The target is a CBS domain-containing protein from Bacteroidota, possibly just one domain of it, and the binder is a 78-residue minibinder.

Target sequence: MNFTPRKAEDESKTAKLIKYESVTKYMAKDLITFRPEQDIYEAIDLMLKHKISGAPVLDNNGKLIGLLSEKDCLRVMISSAYHNEPVGIRCVADYMTVNVATITPDKDVLDVANMFLSSNYRRFPVVENGKLLGQVSRRDILRAAKDLKASTW

Starting design: NKMEKFIKSLIARVSKWEDSPEGELKIRIIVEAAMVRNPQYSLEATIKMLEKYGPGMKNVEIAVEIAKEMAAEKKAKQ

Co-folded model of the target and the binder:
């Protein structure tokens, strides 16, 4: 990951030679978030209005409990179009993803870039001690990569 | 009636999840959200109606246990 002077042998224990900016510099902080009991159509409207590709779902204590993505919204829109929507299936809870992959704020831009490259995730909530600090997208990391000036890539 | 429709909807919503820790977490969140959104229905009445309309269904039994936990927590805070 990084510039490593010569060796695959030094892979997991090599300190980075260049200090990259923290993910917290580039993450989105002023997020639209949802509650699990919130109306799903209200959530979809907000995601469309604000052009959000994924939004965290928080409990009463601000703990991250899920994520509502564009894919989730497409499922709801498709279901609605066919008029086969059960009474009472209208909450974010019913459509959101649980078991969300997250990162901690000690990750730098390079760490997160590697995590995006090694997975299919489009975004990561940034969480510390259960509390949501922000969310980073692939686009945020691309913007960060553009700003890098000390790269040895 | 309205409560019967609520309960049948809740049973349908919890019944579709697989028998796994993730499925149980989803059921918990759905039950909690349903009760927050429908404060007109008590936990005690909801438990009774879930047992009446979904006897022997595993996911409904999980939902009943969650509702019982919620009722105990509410009582402990009084």

All structures and binding effects here are computed predictions, with no experimental measurement behind them.

The starting design lays its second helix along the target. The binder's Glu22 and Leu25 meet the target's Val98, while Lys26, Ile29 and Ile30 cover the area around target Ile65, Ala93 and Met96. Farther along, Ala33, Val36 and Arg37 face the target loop running from Pro36 to Asp39. From the first helix, Arg13 forms a salt bridge with target Asp94. Every substitution is in the binder, and each mutant is compared with the parent, the best design so far.

Problem: Arg13 pairs with target Asp94, and Val36 rests against target Glu37. What follows from Arg13 to Thr with Val36 to Gly?

Solution: The mutant is predicted to bind far worse, and the model cannot place it reliably. Threonine cannot keep the salt bridge and glycine may loosen the helix, so either could be responsible.

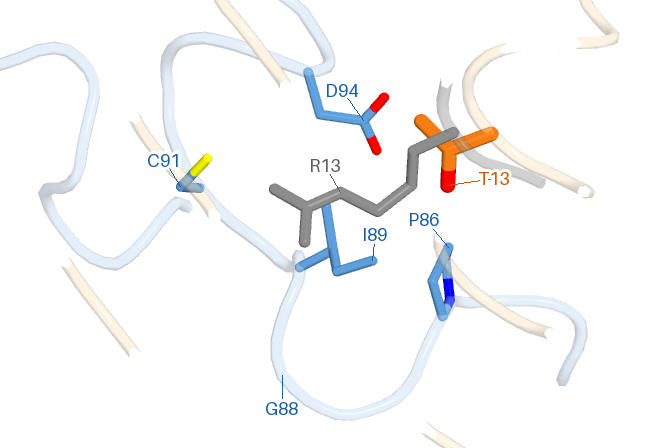
Arg13 to Thr near target Ile89 and Asp94, with the old side chain gray, the new one orange and target residues blue. Each close-up shows one of several predicted models, with close polar atoms joined by dashes; the discussion ignores those that don't recur across predictions.

Problem: Ala33 sits against target Pro36 and Glu37. What if Ala33 to Asn accompanies Arg13 to Asn, at the Asp94 salt bridge?

Solution: The modelled interface deteriorates sharply, leaving no dependable pose. Asparagine lacks arginine's reach and charge, and may also crowd alanine's spot.

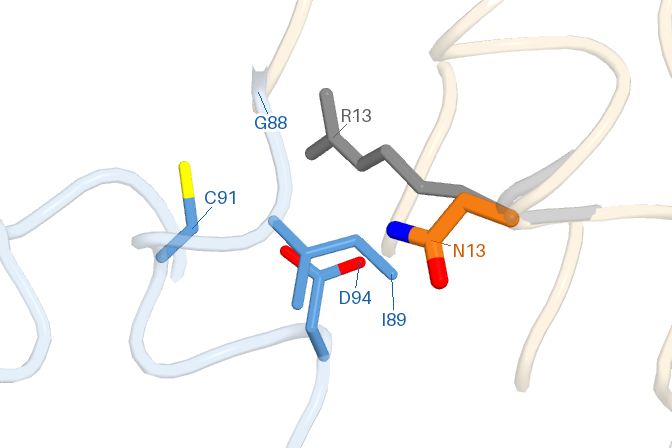
Arg13 to Asn, overlaid on the parent's pose near target Cys91 and Asp94.

Problem: Ile29 contacts target Ile65 and Met96. How does Ile29 to Met fare with Arg13 to Phe and Val36 to Ala, opposite target Asp94 and Glu37?

Solution: The combination is predicted to weaken binding greatly, and its position is uncertain. The lost charge at 13 is again a suspect, though the other substitutions may contribute.

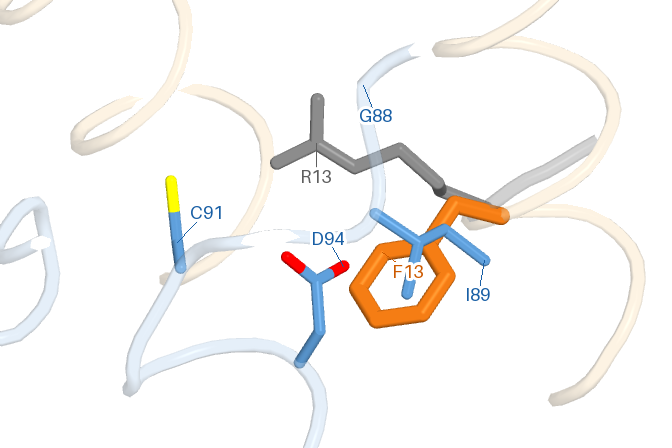
Arg13 to Phe, overlaid on the parent's pose near target Ile89 and Asp94.

Problem: What about Arg13 to His, facing target Asp94, with Ala33 to Phe, facing target Pro36 and Glu37?

Solution: This mutant is much less likely to bind, by the model, which finds no convincing placement. Histidine is short and mostly neutral, and phenylalanine may not fit at 33.

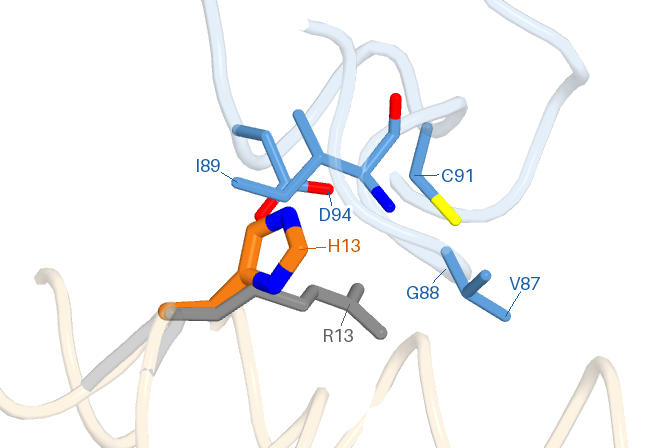
Arg13 to His, overlaid on the parent's pose near target Ile89 and Asp94.

Problem: Arg37 pairs with target Asp39, touches Cys91 and hydrogen-bonds to the Arg90 backbone. Ser9 grazes target Ile89, and Ile29 meets Ile65 and Met96. What do Ser9 to Gly, Ile29 to Lys and Arg37 to Phe do?

Solution: They are predicted to diminish binding severely, with no settled pose. Plausible causes include placing a charge on a hydrophobic patch and losing arginine's polar bonds.

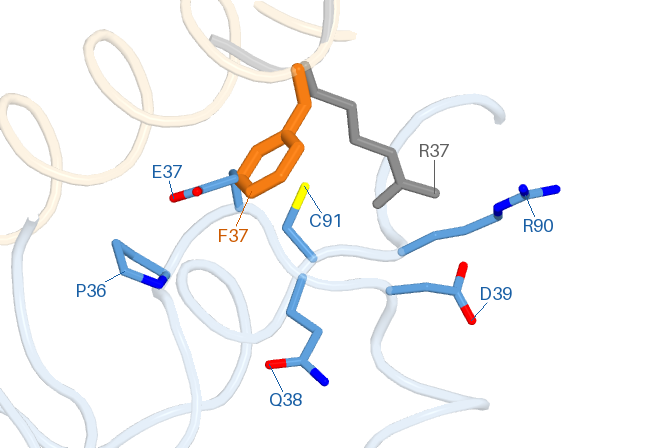
Arg37 to Phe, overlaid on the parent's pose near target Asp39, Arg90 and Cys91.

Problem: What does Ile29 to Trp do alone, where isoleucine lies against target Ile65 and Met96?

Solution: The modelled interface improves, and this mutant becomes the parent. Tryptophan keeps the same partners, and its broad ring probably covers them more fully. Nearby, binder Lys26 trades side-chain packing with target Asp94 for a hydrogen bond to its backbone, and binder Arg37 shifts from target Asp39 toward Glu37.

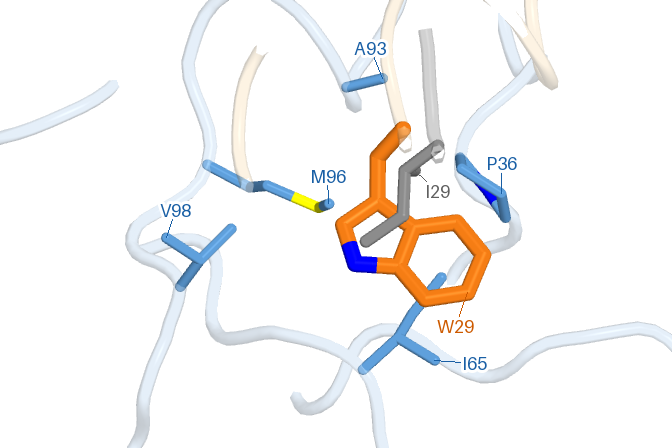
Ile29 to Trp beside target Pro36, Ile65 and Met96.

Problem: In this parent, Lys16 on the first helix makes a salt bridge with target Glu85. What is the effect of Lys16 to Phe?

Solution: The mutant is predicted to bind far worse. Phenylalanine finds no lasting partner on the target, suggesting that this site favors a side chain capable of polar bonds.

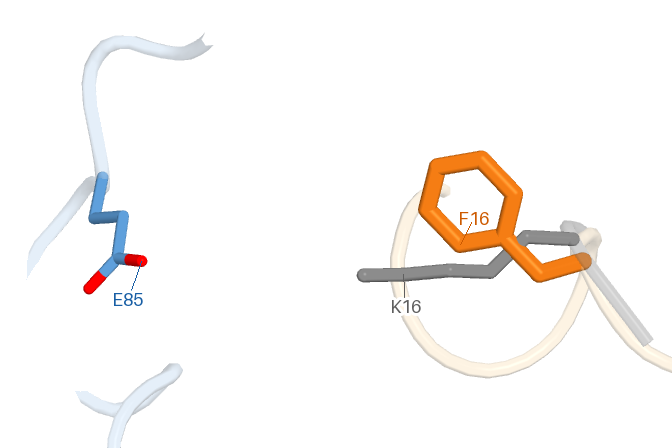
Lys16 to Phe near target Glu85.

Problem: Ala33 lies against target Glu37. How does Ala33 to Arg fare?

Solution: It is predicted to weaken binding drastically, and no reliable pose emerges. Despite the nearby acid, there seems to be too little room where the helix meets this loop, consistent with the earlier asparagine and phenylalanine mutants.

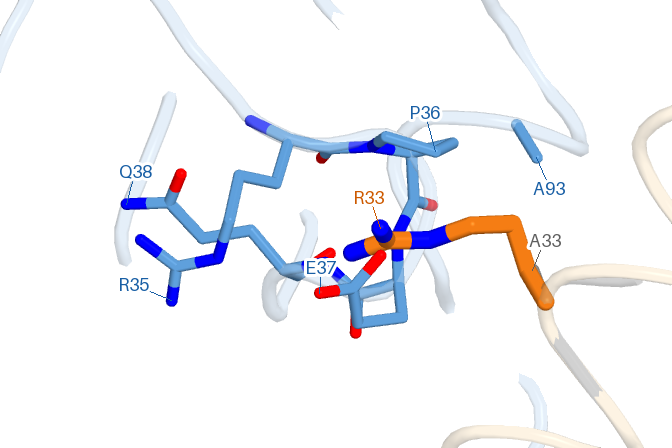
Ala33 to Arg, overlaid on the parent's pose near target Pro36 and Glu37.

Problem: Glu22 touches target Val98. Arg37 now hydrogen-bonds to the backbone of target Glu37 and touches Cys91. What comes of Glu22 to Ser with Arg37 to Phe?

Solution: The modelled interface deteriorates badly, and the binder's placement becomes doubtful. Serine may fall short of Val98, and phenylalanine's side chain cannot donate a hydrogen bond. Their effects cannot be separated.

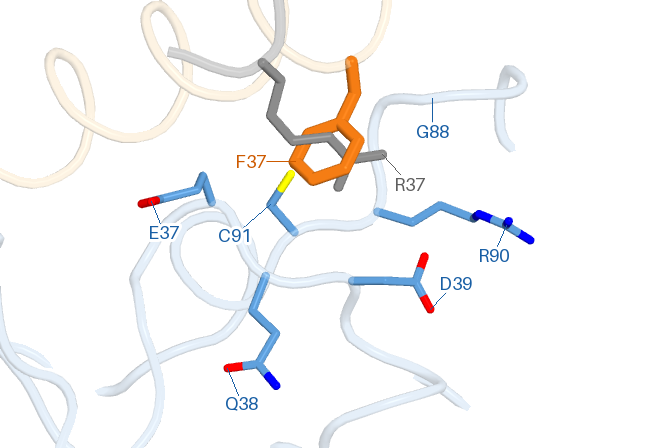
Arg37 to Phe near target Glu37, Asp39 and Cys91.

Problem: Neither Lys5 in the first helix nor Ile27 in the second keeps contact with the target. What do Lys5 to Glu and Ile27 to Val do?

Solution: The pair is predicted to boost binding and is carried forward. Neither new residue engages the target, so the contacts do not explain the gain.

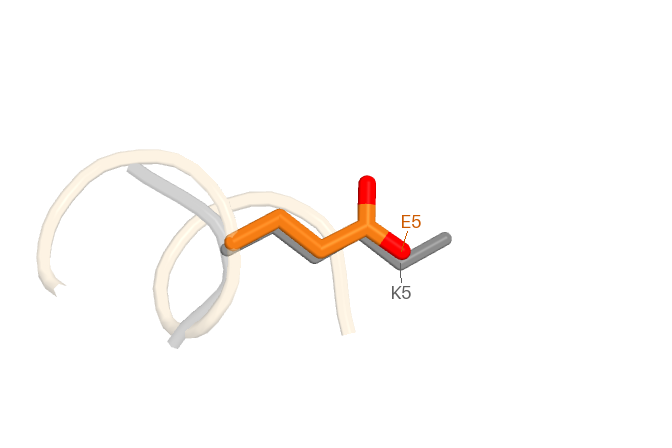
Lys5 to Glu, with no target residue close enough to draw.

Problem: Trp17, in the loop after the first helix, only brushes target Asp94. What happens with Trp17 to Pro?

Solution: By the model, the mutant is far less likely to bind, and it has no trustworthy pose. So light a contact hardly explains this. Proline may distort the loop, or the tryptophan may support the binder's own fold.

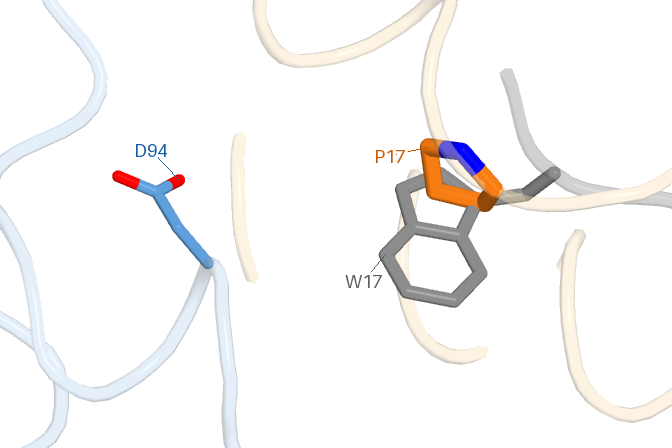
Trp17 to Pro near target Asp94.

Problem: Leu25 leans on target Val98, while Glu32 and the third helix's Leu43 have no regular target partner. What results from Leu25 to Glu, Glu32 to Lys and Leu43 to Ile?

Solution: The mutant is predicted to bind better and becomes the parent. Glu25 still meets Val98, presumably through its carbon stem, while Lys32 and Ile43 stay off the target. Binder Trp29 adds contact with target Pro36, and the bridge from Lys16 to target Glu85, which had lapsed, returns. No single substitution can be credited.

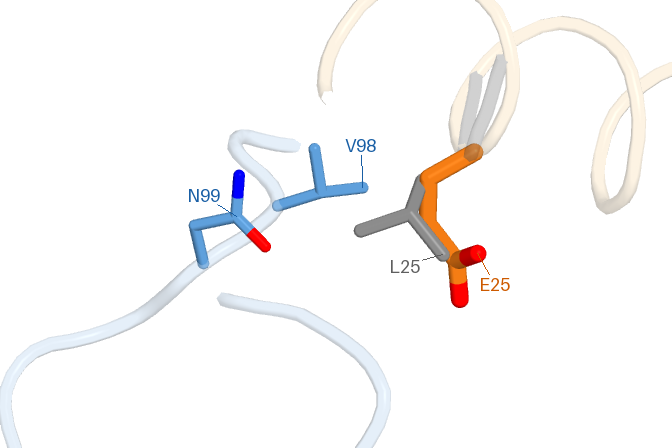
Leu25 to Glu beside target Val98 and Asn99.

Problem: Lys26 hydrogen-bonds to the backbone of target Ala93, Asp94 and Met96. Trp29 spans target Pro36, Asp59, Ile65 and Met96. What follows from Lys26 to Ile with Trp29 to Glu?

Solution: They are predicted to diminish binding greatly, leaving the pose unresolved. Isoleucine has no amino group to offer backbone carbonyls, and glutamate probably suits the largely hydrophobic patch poorly.

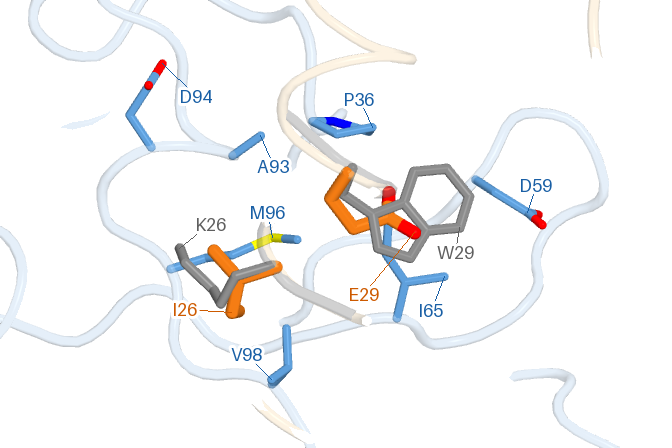
Lys26 to Ile and Trp29 to Glu, overlaid on the parent's pose near target Ile65, Ala93, Asp94 and Met96.

Problem: What does Trp29 to Ala do alone, on the patch around target Ile65 and Met96?

Solution: The mutant is predicted to bind worse. Alanine only skims target Ala93 and Met96, likely leaving bare the surface that the ring covered.

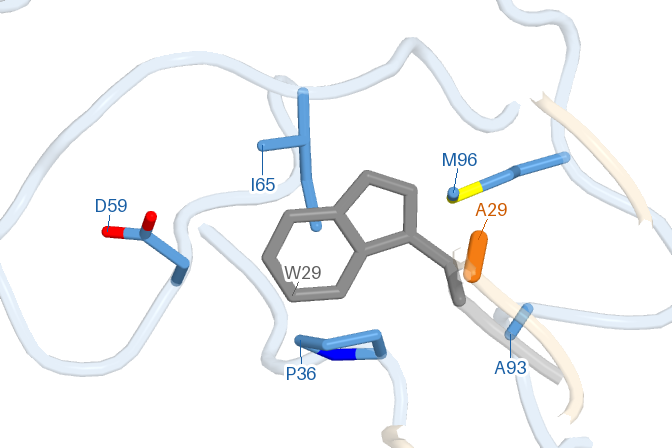
Trp29 to Ala near target Ile65, Ala93 and Met96.

Problem: Lys16 pairs with target Glu85, and Ala67 in the fourth helix is off the interface. What about Lys16 to Glu with Ala67 to Leu?

Solution: Predicted binding is about the same, and the parent stays. Glu16 forms a salt bridge with target Arg90 and a hydrogen bond with His83, while Leu67 remains off the target. The new partners may offset the lost one, an option phenylalanine lacked. Elsewhere, binder Arg13 comes close to the like-charged Arg90, and Glu22 leaves target Val98.

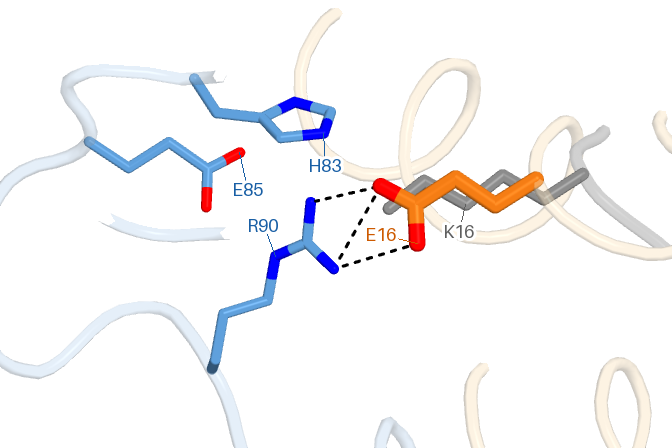
Lys16 to Glu among target His83, Glu85 and Arg90.

Problem: Glu25 and Lys26 both touch target Val98, and the lysine also bonds to the target backbone. How do Glu25 to Met and Lys26 to Tyr fare?

Solution: The modelled interface deteriorates steeply, with no credible placement. Since position 25 accepts both leucine and glutamate, the likelier cause is tyrosine failing to reproduce lysine's hydrogen bonds.

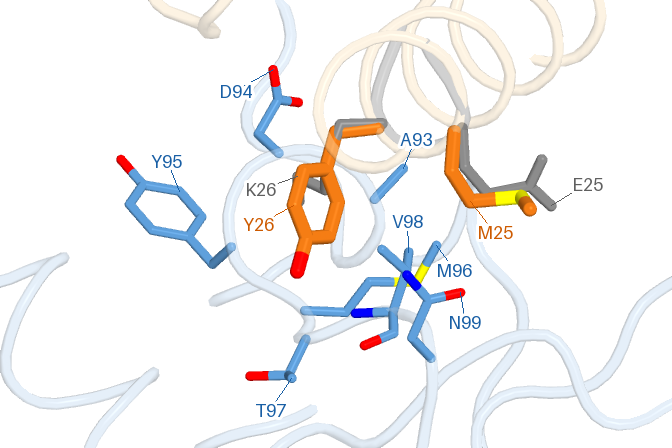
Glu25 to Met and Lys26 to Tyr, overlaid on the parent's pose near target Ala93, Asp94, Met96 and Val98.

Problem: Asn1 and Lys2 do not engage the target, whereas Lys16 bridges to its Glu85. What do Asn1 to Gln, Lys2 to Glu and Lys16 to Glu do?

Solution: The mutant is about as likely to bind as the parent, by the model, and is not kept. Gln1 and Glu2 remain off the interface, and Glu16 again pairs with target Arg90, apparently exchanging one salt bridge for another.

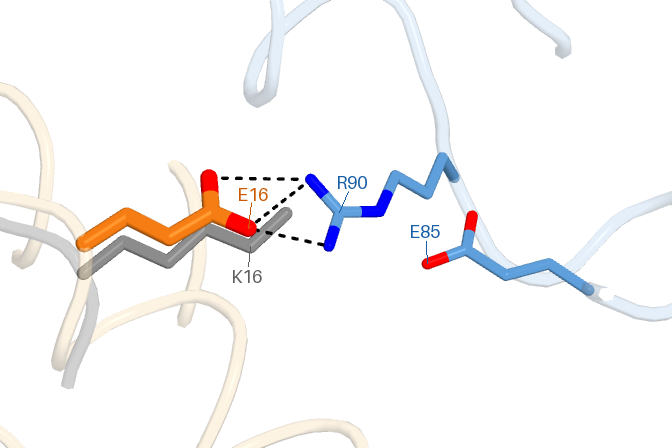
Lys16 to Glu near target Glu85 and Arg90.

Problem: Lys2 and Ser9 have no stable target partner in this parent, and Trp29 covers the patch around target Ile65. What comes of Lys2 to Leu, Ser9 to Asn and Trp29 to Ala?

Solution: The set is predicted to weaken binding. Leu2 stays off the target and Asn9 reaches its Ile89, but Ala29 just grazes Ala93 and Met96. Losing the ring probably accounts for the decline, as it does alone.

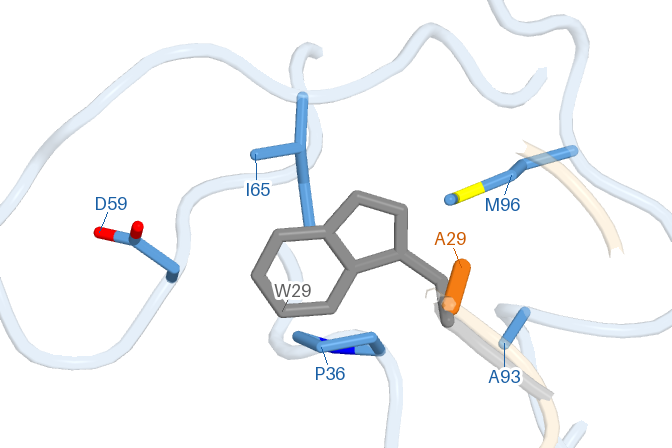
Trp29 to Ala near target Pro36, Ile65 and Met96.

Problem: Glu22 meets target Val98, and Ala33 nestles against target Pro36, Glu37 and Cys91. What happens with Glu22 to Asp and Ala33 to Leu?

Solution: The mutant is predicted to bind far worse and cannot be placed with confidence. Leucine probably overfills the space at 33, though aspartate's shorter reach may also matter.

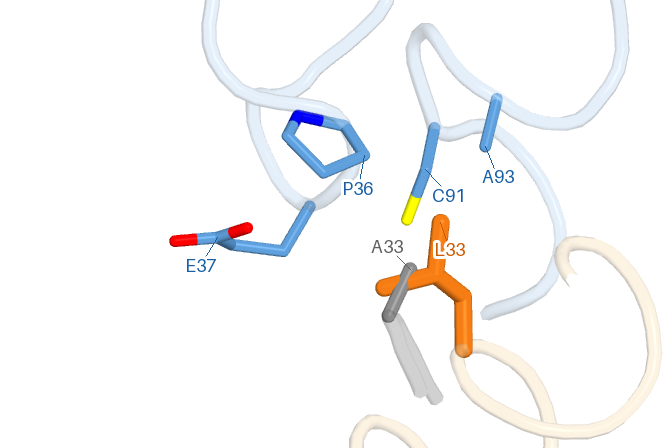
Ala33 to Leu beside target Pro36, Glu37 and Cys91.

The best design overall carries Lys5 to Glu, Leu25 to Glu, Ile27 to Val, Ile29 to Trp, Glu32 to Lys and Leu43 to Ile. It is predicted to bind far better than the start, with a confidently modelled interface.

Final design: NKMEEFIKSLIARVSKWEDSPEGEEKVRWIVKAAMVRNPQYSIEATIKMLEKYGPGMKNVEIAVEIAKEMAAEKKAKQ

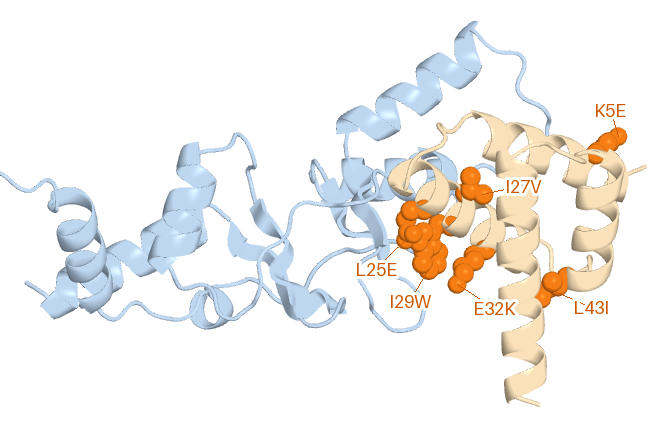
The final complex, with the target pale blue, the binder pale orange and side chains that differ from the start as orange spheres.

Against this target, the predictions favor a large aromatic at binder position 29, covering the target's Pro36, Ile65 and Met96, and a small alanine at 33, where the helix runs close to the target. At 16 they accept either charge, since the target offers both Glu85 and Arg90, and at 25 either leucine or glutamate can meet Val98.

They also favor keeping Lys26 for the target backbone at Ala93, Asp94 and Met96, Arg13 for target Asp94, and Arg37 for the loop around target Glu37. Glu22 and Val36 seem worth keeping too, though all these residues were only replaced in combination. The clearest things to avoid are bulk at 33, a small side chain at 29, phenylalanine at 16 and proline at 17.